A minibinder against a phage gp6-like head-tail connector protein

The target is a phage gp6-like head-tail connector protein from Bacillota: MDQELVSRIAATAKSDLQLPDEQLPTIERYVKRAISRILVFCGREDFPPPLEDVAAQIVEDMLRADQVAPSENDVASVTRGDTSISYRDKANSLKETVAFVKNYESQLIPFKRMKLPKDCPP

The starting design is a helical minibinder of 90 residues: SSIKEIAYKILRKFAGKSPQEVRDELRKKVKNGNSEEAKKIAKILYNYYKDDERFKKIAEKYKDELEKYKNNPIGKAILIILMVYEVLIQ

Folding the sequences together gives this model.
Amino acid sequence: MDQELVSRIAATAKSDLQLPDEQLPTIERYVKRAISRILVFCGREDFPPPLEDVAAQIVEDMLRADQVAPSENDVASVTRGDTSISYRDKANSLKETVAFVKNYESQLIPFKRMKLPKDCPP
Amino acid sequence: SSIKEIAYKILRKFAGKSPQEVRDELRKKVKNGNSEEAKKIAKILYNYYKDDERFKKIAEKYKDELEKYKNNPIGKAILIILMVYEVLIQ
Repeated sequence: MDQELVSRIAATAKSDLQLPDEQLPTIERYVKRAISRILVFCGREDFPPPLEDVAAQIVEDMLRADQVAPSENDVASVTRGDTSISYRDKANSLKETVAFVKNYESQLIPFKRMKLPKDCPP
Repeated sequence: SSIKEIAYKILRKFAGKSPQEVRDELRKKVKNGNSEEAKKIAKILYNYYKDDERFKKIAEKYKDELEKYKNNPIGKAILIILMVYEVLIQ
């Protein structure tokens, strides 16, 4: 994962949401998941630069969802609380990341690489 | 069918490319005077996909744009290629 790319998108999301520097590691984890899902959707290993702003928007949506519901999941504070059923990570699950990325599908499609029809011989 | 085999031969050349990449390549070829390849590709892909229900829906979506290109064969060819592409990336 290109750390310079992760840092750029995280800085954008942090600035747009006016989050403190202490949140940067958490933001970067969301950025990595959003980037990975975008690459899977597009069938690519290289990240297209025009999608950096789309990734930032997806991360911001994910972070807002967590901030909207942090008190609902405060009961996860046991000694094994990071076994994560940590209820604050709802948006960061694979299922949730797919849903947030799907909201931006129309902006991703121009960068989605074609796969041959399944009945097409190599 | 031989038309299917010819169409799939063309699609193999586009395998792994996005709509943006295909559009840029085709525009570059036209800018460099190599426009006949686009028209040939469009004709082959249209003949194979014209009866595909997914393609018919996309062709209806772009009906007015296709009409705008009736006197611009190169622009029409590029649009047809991208319409087939839109079928295949769904």

The site lies at the target's C-terminal end. Target residues Ser106, Ile109, Pro110 and Phe111 are helical, and a tail of mixed charged and nonpolar residues follows from Lys112 to Pro122. Target Arg44 sits in a separate loop.

All structures and binding outcomes here are computed predictions, and none is a laboratory measurement. Each variant makes one replacement in the working design, the best binder so far. The starting design has no reliable placement on the target, so its contacts are unknown.

Variant 1. Glu21→Pro replaces an acidic residue in the binder's second helix. The predicted effect is that binding goes down. The variant has no dependable pose, so contacts offer no explanation, although proline removes a charge and restricts the backbone, and either could matter.

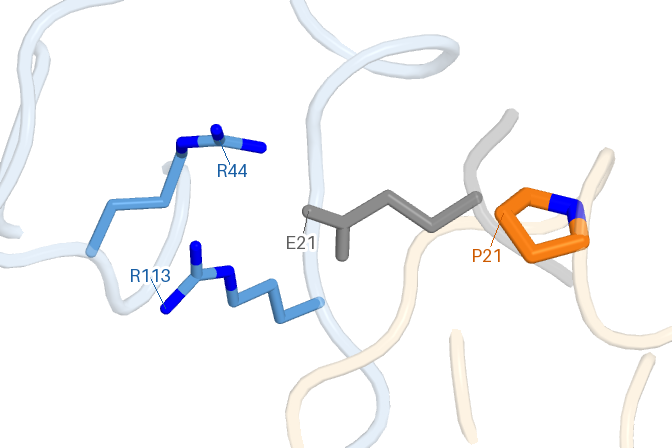
Glu21→Pro is shown with target Arg44 and Arg113, with the old side chain in gray, the new one in orange and target residues in blue. Throughout, dashed lines are the polar contacts of just the one model drawn; only those that persist from model to model count as bonds in the text.

Variant 2. Arg12→Tyr exchanges a flexible, positive side chain in the first helix for an aromatic one. Compared with the working design, it is predicted to reduce affinity. The placement remains uncertain, so a need for arginine's charge or reach is only a guess.

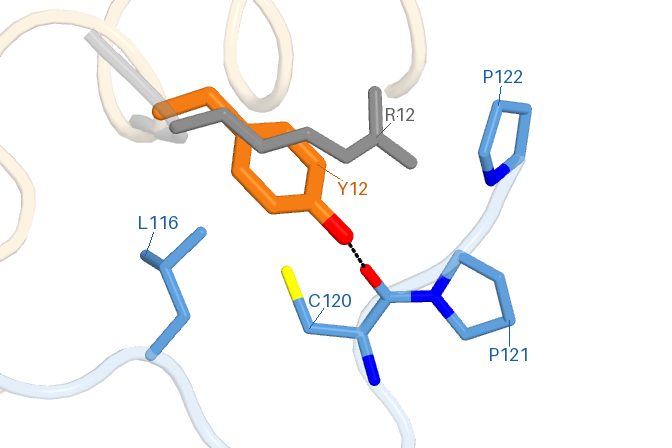
Arg12→Tyr is shown with target Leu116, Cys120, Pro121 and Pro122.

Variant 3. Pro19→Leu puts a larger, more flexible nonpolar residue at the start of the second helix. Carrying it, the binder is about unchanged in predicted binding. No trustworthy pose emerges to interpret, and proline stays.

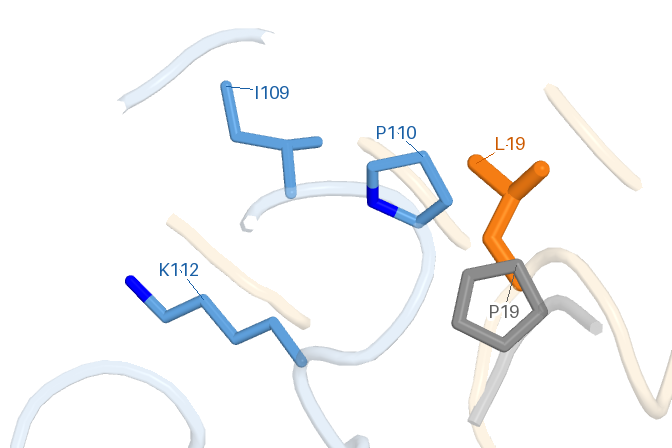
Pro19→Leu is shown with target Ile109, Pro110 and Lys112.

Variant 4. Consider Ala15→Gly, which removes a methyl group from the loop after the first helix. Modelled affinity is neither clearly raised nor lowered. Contacts remain undefined, and the methyl seems to matter little at this stage. Alanine is retained.

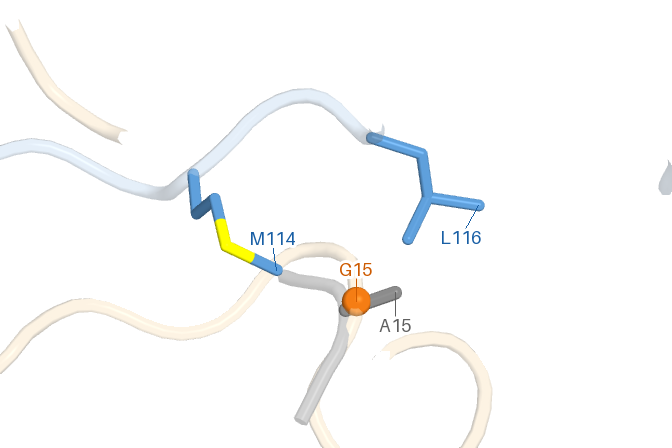
Ala15→Gly is shown with target Met114 and Leu116.

Variant 5. Arg12→Phe places an aromatic ring with no hydroxyl in the first helix. If it is applied, binding is expected to go down. There is again no reliable pose, but the matching results for tyrosine and phenylalanine suggest that a ring cannot supply what arginine offers.

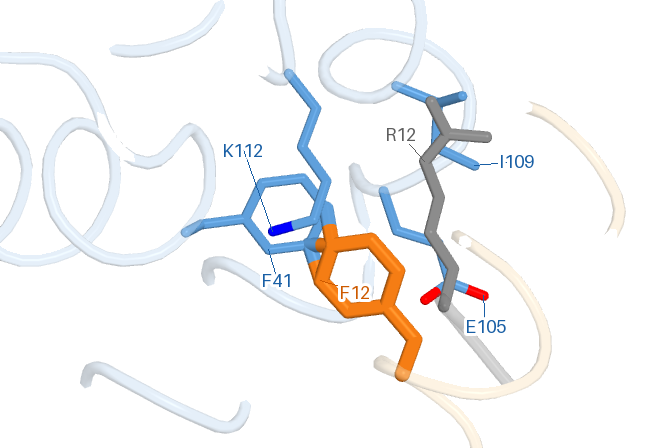
Arg12→Phe is shown with target Phe41, Glu105, Ile109 and Lys112, with the old binder laid onto the new pose.

Variant 6. Lys4→Gly strips a positive side chain from early in the first helix. What happens to computed binding is that it falls. With the placement unresolved, the lost charge and glycine's poor support for helices are both plausible causes.

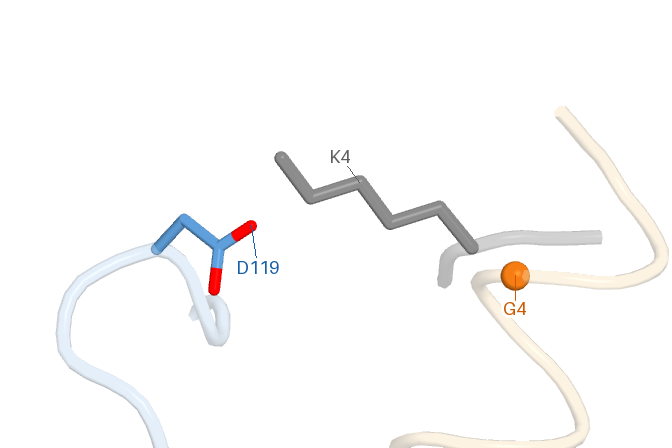
Lys4→Gly is shown with target Asp119.

Variant 7. Leu11→Gly removes a hydrophobic side chain from the same helix. Compared with the working design, it is predicted to weaken affinity. No contacts can be assigned, but glycine may loosen the helix and leave a gap in its packing.

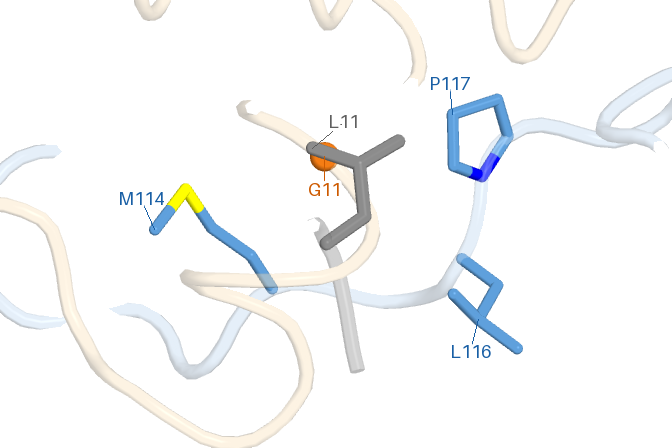
Leu11→Gly is shown with target Met114, Leu116 and Pro117.

Variant 8. Gly75→Met adds a long nonpolar side chain early in the fifth helix. With it, the binder is essentially unchanged in modelled binding. The pose is still too uncertain to say why, and the starting sequence remains the working design.

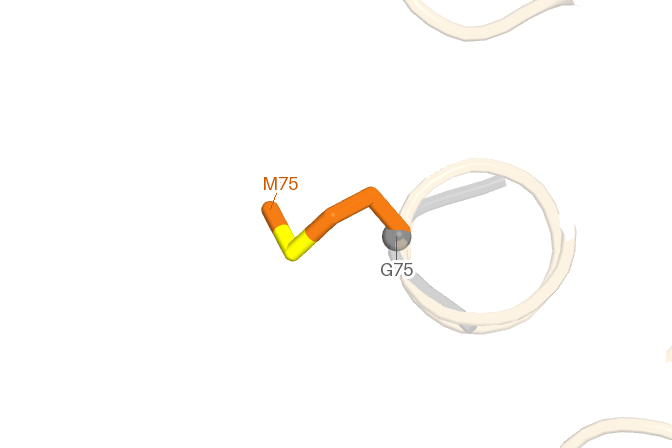
Gly75→Met is shown with no target residue near enough to be drawn.

Variant 9. Consider Tyr85→Leu, which swaps an aromatic residue with no established contacts, late in the fifth helix, for a smaller aliphatic one. Predicted affinity is raised. The binder now takes a credible pose, with Leu85 resting against target Met114. Leucine probably fits this flexible, nonpolar partner better than tyrosine's broad ring and hydroxyl do. The replacement is carried forward.

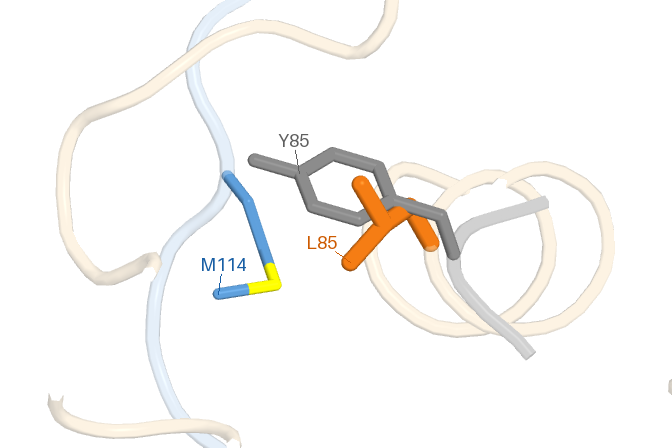
Tyr85→Leu is shown with target Met114.

Variant 10. Ile89→Ala trims a residue at the end of the fifth helix, where isoleucine touches target Lys112 and Met114. If it is applied, predicted binding goes up sharply. Alanine keeps both contacts and adds a hydrogen bond from its backbone to target Lys112. Binder Lys61 gains hydrogen bonds to the backbone and side chain of target Ser106, and binder Glu86 meets target Pro110. Hydrogen bonds from binder Gly16 to target Met114 and from binder Ser18 to target Pro110 are lost. The likely reason is that small, helix-favoring alanine lets the binder settle in a way that branched isoleucine obstructs. Ala89 joins the working design.

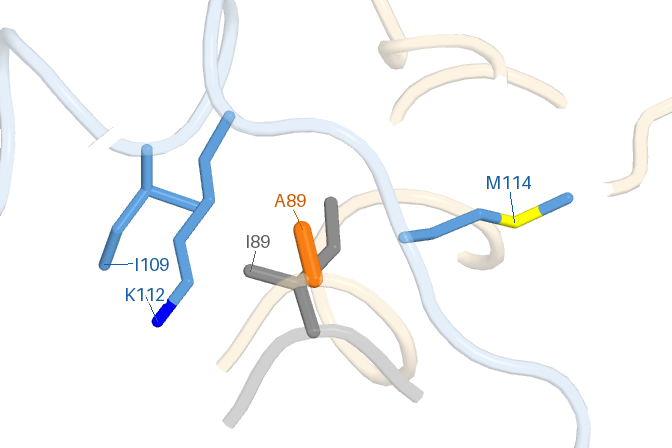
Ile89→Ala is shown with target Ile109, Lys112 and Met114.

Variant 11. Pro19→Met replaces the ring that opens the second helix and lies against target Pro110. The modelled effect is that binding goes down. Methionine still touches that target proline and adds a backbone hydrogen bond with it. However, binder Ser18 loses contact with target Lys112, binder Glu21 loses its salt bridge to target Arg44, and binder Lys61 loses its bond to the backbone of target Ser106. Proline's rigidity may help hold this arrangement, a role that could have been hidden when leucine was tried before a pose was established. Pro19 stays.

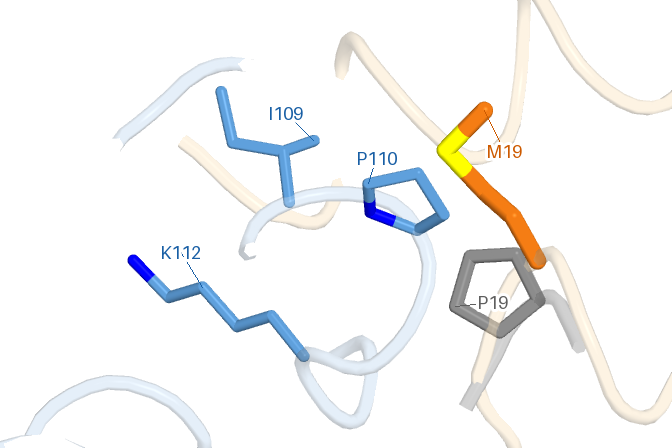
Pro19→Met is shown with target Ile109, Pro110 and Lys112.

Variant 12. Gln20→Val alters the next residue in the second helix, where glutamine touches target Phe111 and shares a backbone hydrogen bond with target Pro110. Compared with the working design, it is predicted to enhance affinity. Valine preserves both interactions and also nestles against target Pro110, although the salt bridge from binder Glu21 to target Arg44 disappears. A compact hydrophobic side chain probably suits these two nonpolar rings better than a polar amide does. Val20 is carried forward.

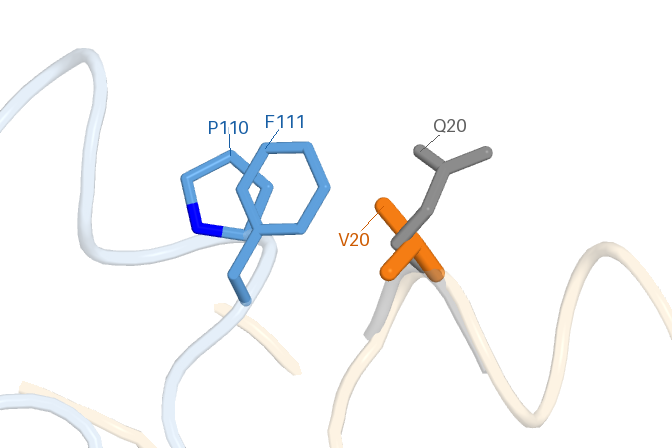
Gln20→Val is shown with target Pro110 and Phe111.

Variant 13. Ala15→Ser adds a hydroxyl to a loop residue that contacts target Leu116. Carrying it, the binder is about unchanged in computed binding. Serine makes the same contact. Together with the glycine result, this suggests that the position accepts various small residues. Alanine remains.

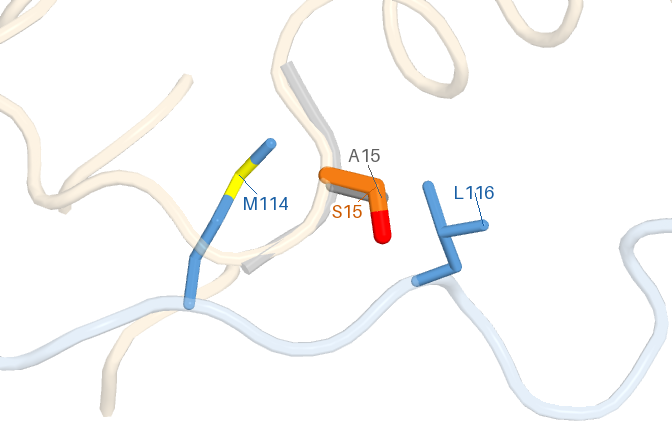
Ala15→Ser is shown with target Met114 and Leu116.

Variant 14. Consider Leu88→Asn in the fifth helix, where leucine lies against target Met114 and Pro117 and shares a backbone hydrogen bond with target Lys115. Predicted affinity is neither appreciably raised nor lowered. Asparagine keeps the bond and the methionine contact but leaves target Pro117. Binder Gly16 regains its backbone bond with target Met114, while binder Ala89 loses touch with that residue. These shifts may offset one another, and Leu88 is kept.

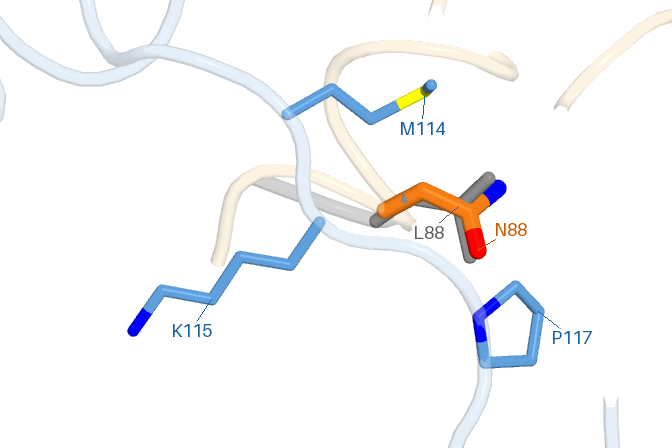
Leu88→Asn is shown with target Met114, Lys115 and Pro117.

Variant 15. Ala89→Lys introduces a long, positive side chain where alanine touches target Lys112 and Met114 and hydrogen-bonds to the former through its backbone. If it is applied, binding is expected to drop steeply. The binder can no longer be placed reliably. Excess bulk would agree with alanine's advantage over isoleucine, and repulsion from target Lys112 may add to the cost. Alanine stays.

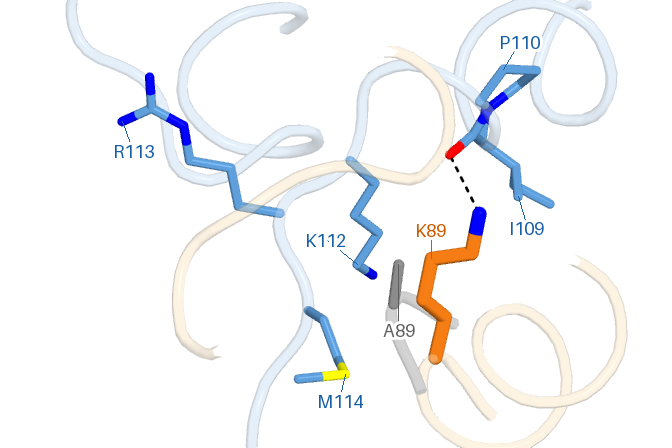
Ala89→Lys is shown with target Ile109, Pro110, Lys112, Arg113 and Met114.

Variant 16. Ala89→Pro puts a ring at the same helical position, beside target Lys112 and Met114. What happens to predicted binding is that it falls a long way. Proline contacts target Leu116 and Pro117 instead, indicating a shifted pose. Binder Arg12, Gly16 and Gln90 gain interactions with target Pro122, Met114 and Lys112, respectively. Meanwhile, binder Glu86 leaves target Ile109 and Pro110, and binder Lys61 loses its bond to the backbone of target Ser106. Proline has no backbone amide hydrogen and probably distorts the end of the helix, so modest size alone seems insufficient here. It is not adopted.

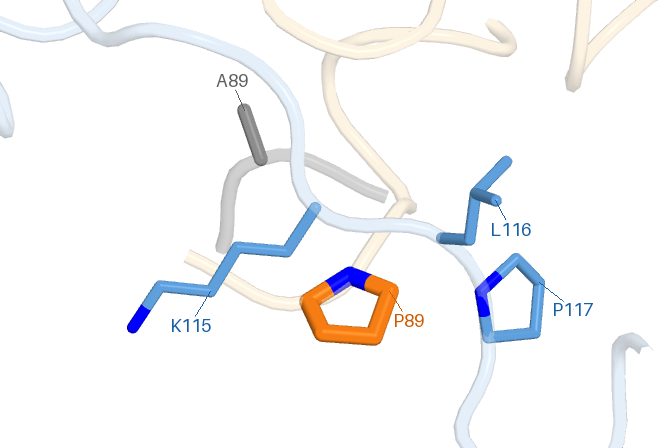
Ala89→Pro is shown with target Lys115, Leu116 and Pro117, with the old binder laid onto the new pose.

Variant 17. Leu88→Phe enlarges the residue that touches target Met114 and Pro117 and bonds to the backbone of target Lys115. Compared with the working design, it is predicted to roughly preserve affinity. Phenylalanine retains the bond and the proline contact but leaves target Met114. Binder Arg12 reaches target Pro122, and binder Pro19 takes over from binder Ala89 against target Met114. Binder Gln90 inherits the alanine's hydrogen bond to target Lys112 and leaves target Ile109. The backbone bond at position 88 survives with leucine, asparagine and phenylalanine, which may explain the tolerance. Leucine stays.

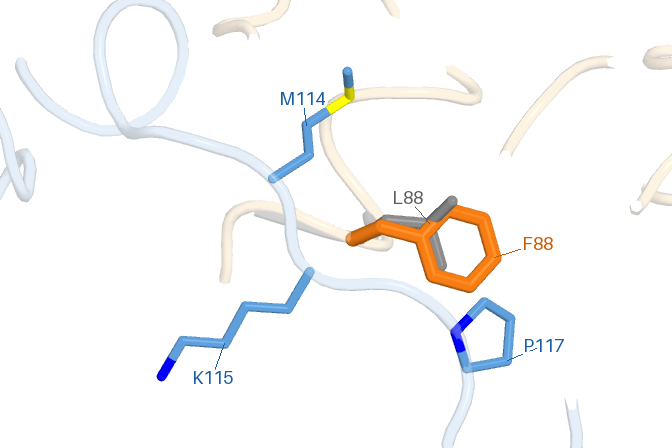
Leu88→Phe is shown with target Met114, Lys115 and Pro117.

The best design overall is variant 12, which combines Tyr85→Leu, Ile89→Ala and Gln20→Val: SSIKEIAYKILRKFAGKSPVEVRDELRKKVKNGNSEEAKKIAKILYNYYKDDERFKKIAEKYKDELEKYKNNPIGKAILIILMVLEVLAQ

It is predicted to bind far better than the starting design, and its interface is modelled with confidence.

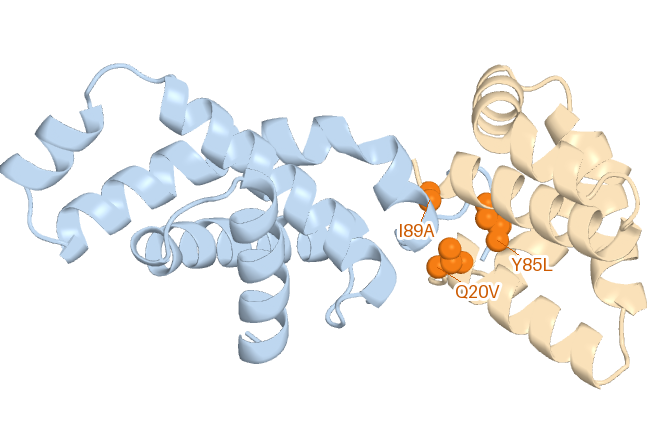
The whole final complex is shown with the target in pale blue, the binder in pale orange and the side chains that differ from the start as orange spheres.

The predictions favor a binder that fits compact nonpolar side chains around the target's Pro110, Phe111 and Met114. Binder position 89 is the most sensitive of those tested and favors a small residue that suits a helix, with alanine well ahead of isoleucine, lysine and proline. Position 85 favors leucine over tyrosine against target Met114, and position 20 favors valine over glutamine against target Pro110 and Phe111. Backbone hydrogen bonds from binder Lys17, Val20, Leu88 and Ala89 run along this stretch, while binder Lys61 reaches target Ser106.

The binder's first helix covers the far end of the target's tail in the final model. Binder Lys4 forms a salt bridge with target Asp119, binder Tyr8 hydrogen-bonds to the same aspartate, and binder Leu11 lies against target Pro117. Binder Arg12 runs along target Leu116 and Cys120 and bonds to the backbone of target Pro121. The predictions favor keeping the positive side chains at 4 and 12 and the hydrophobic one at 11, although these were tested only while the pose was uncertain. Binder positions 15 and 88 tolerate the alternatives tried, without a clear gain. The predictions argue against glycine at 4 or 11, an aromatic ring at 12, methionine at 19, proline at 21 and, most strongly, a bulky side chain or proline at 89.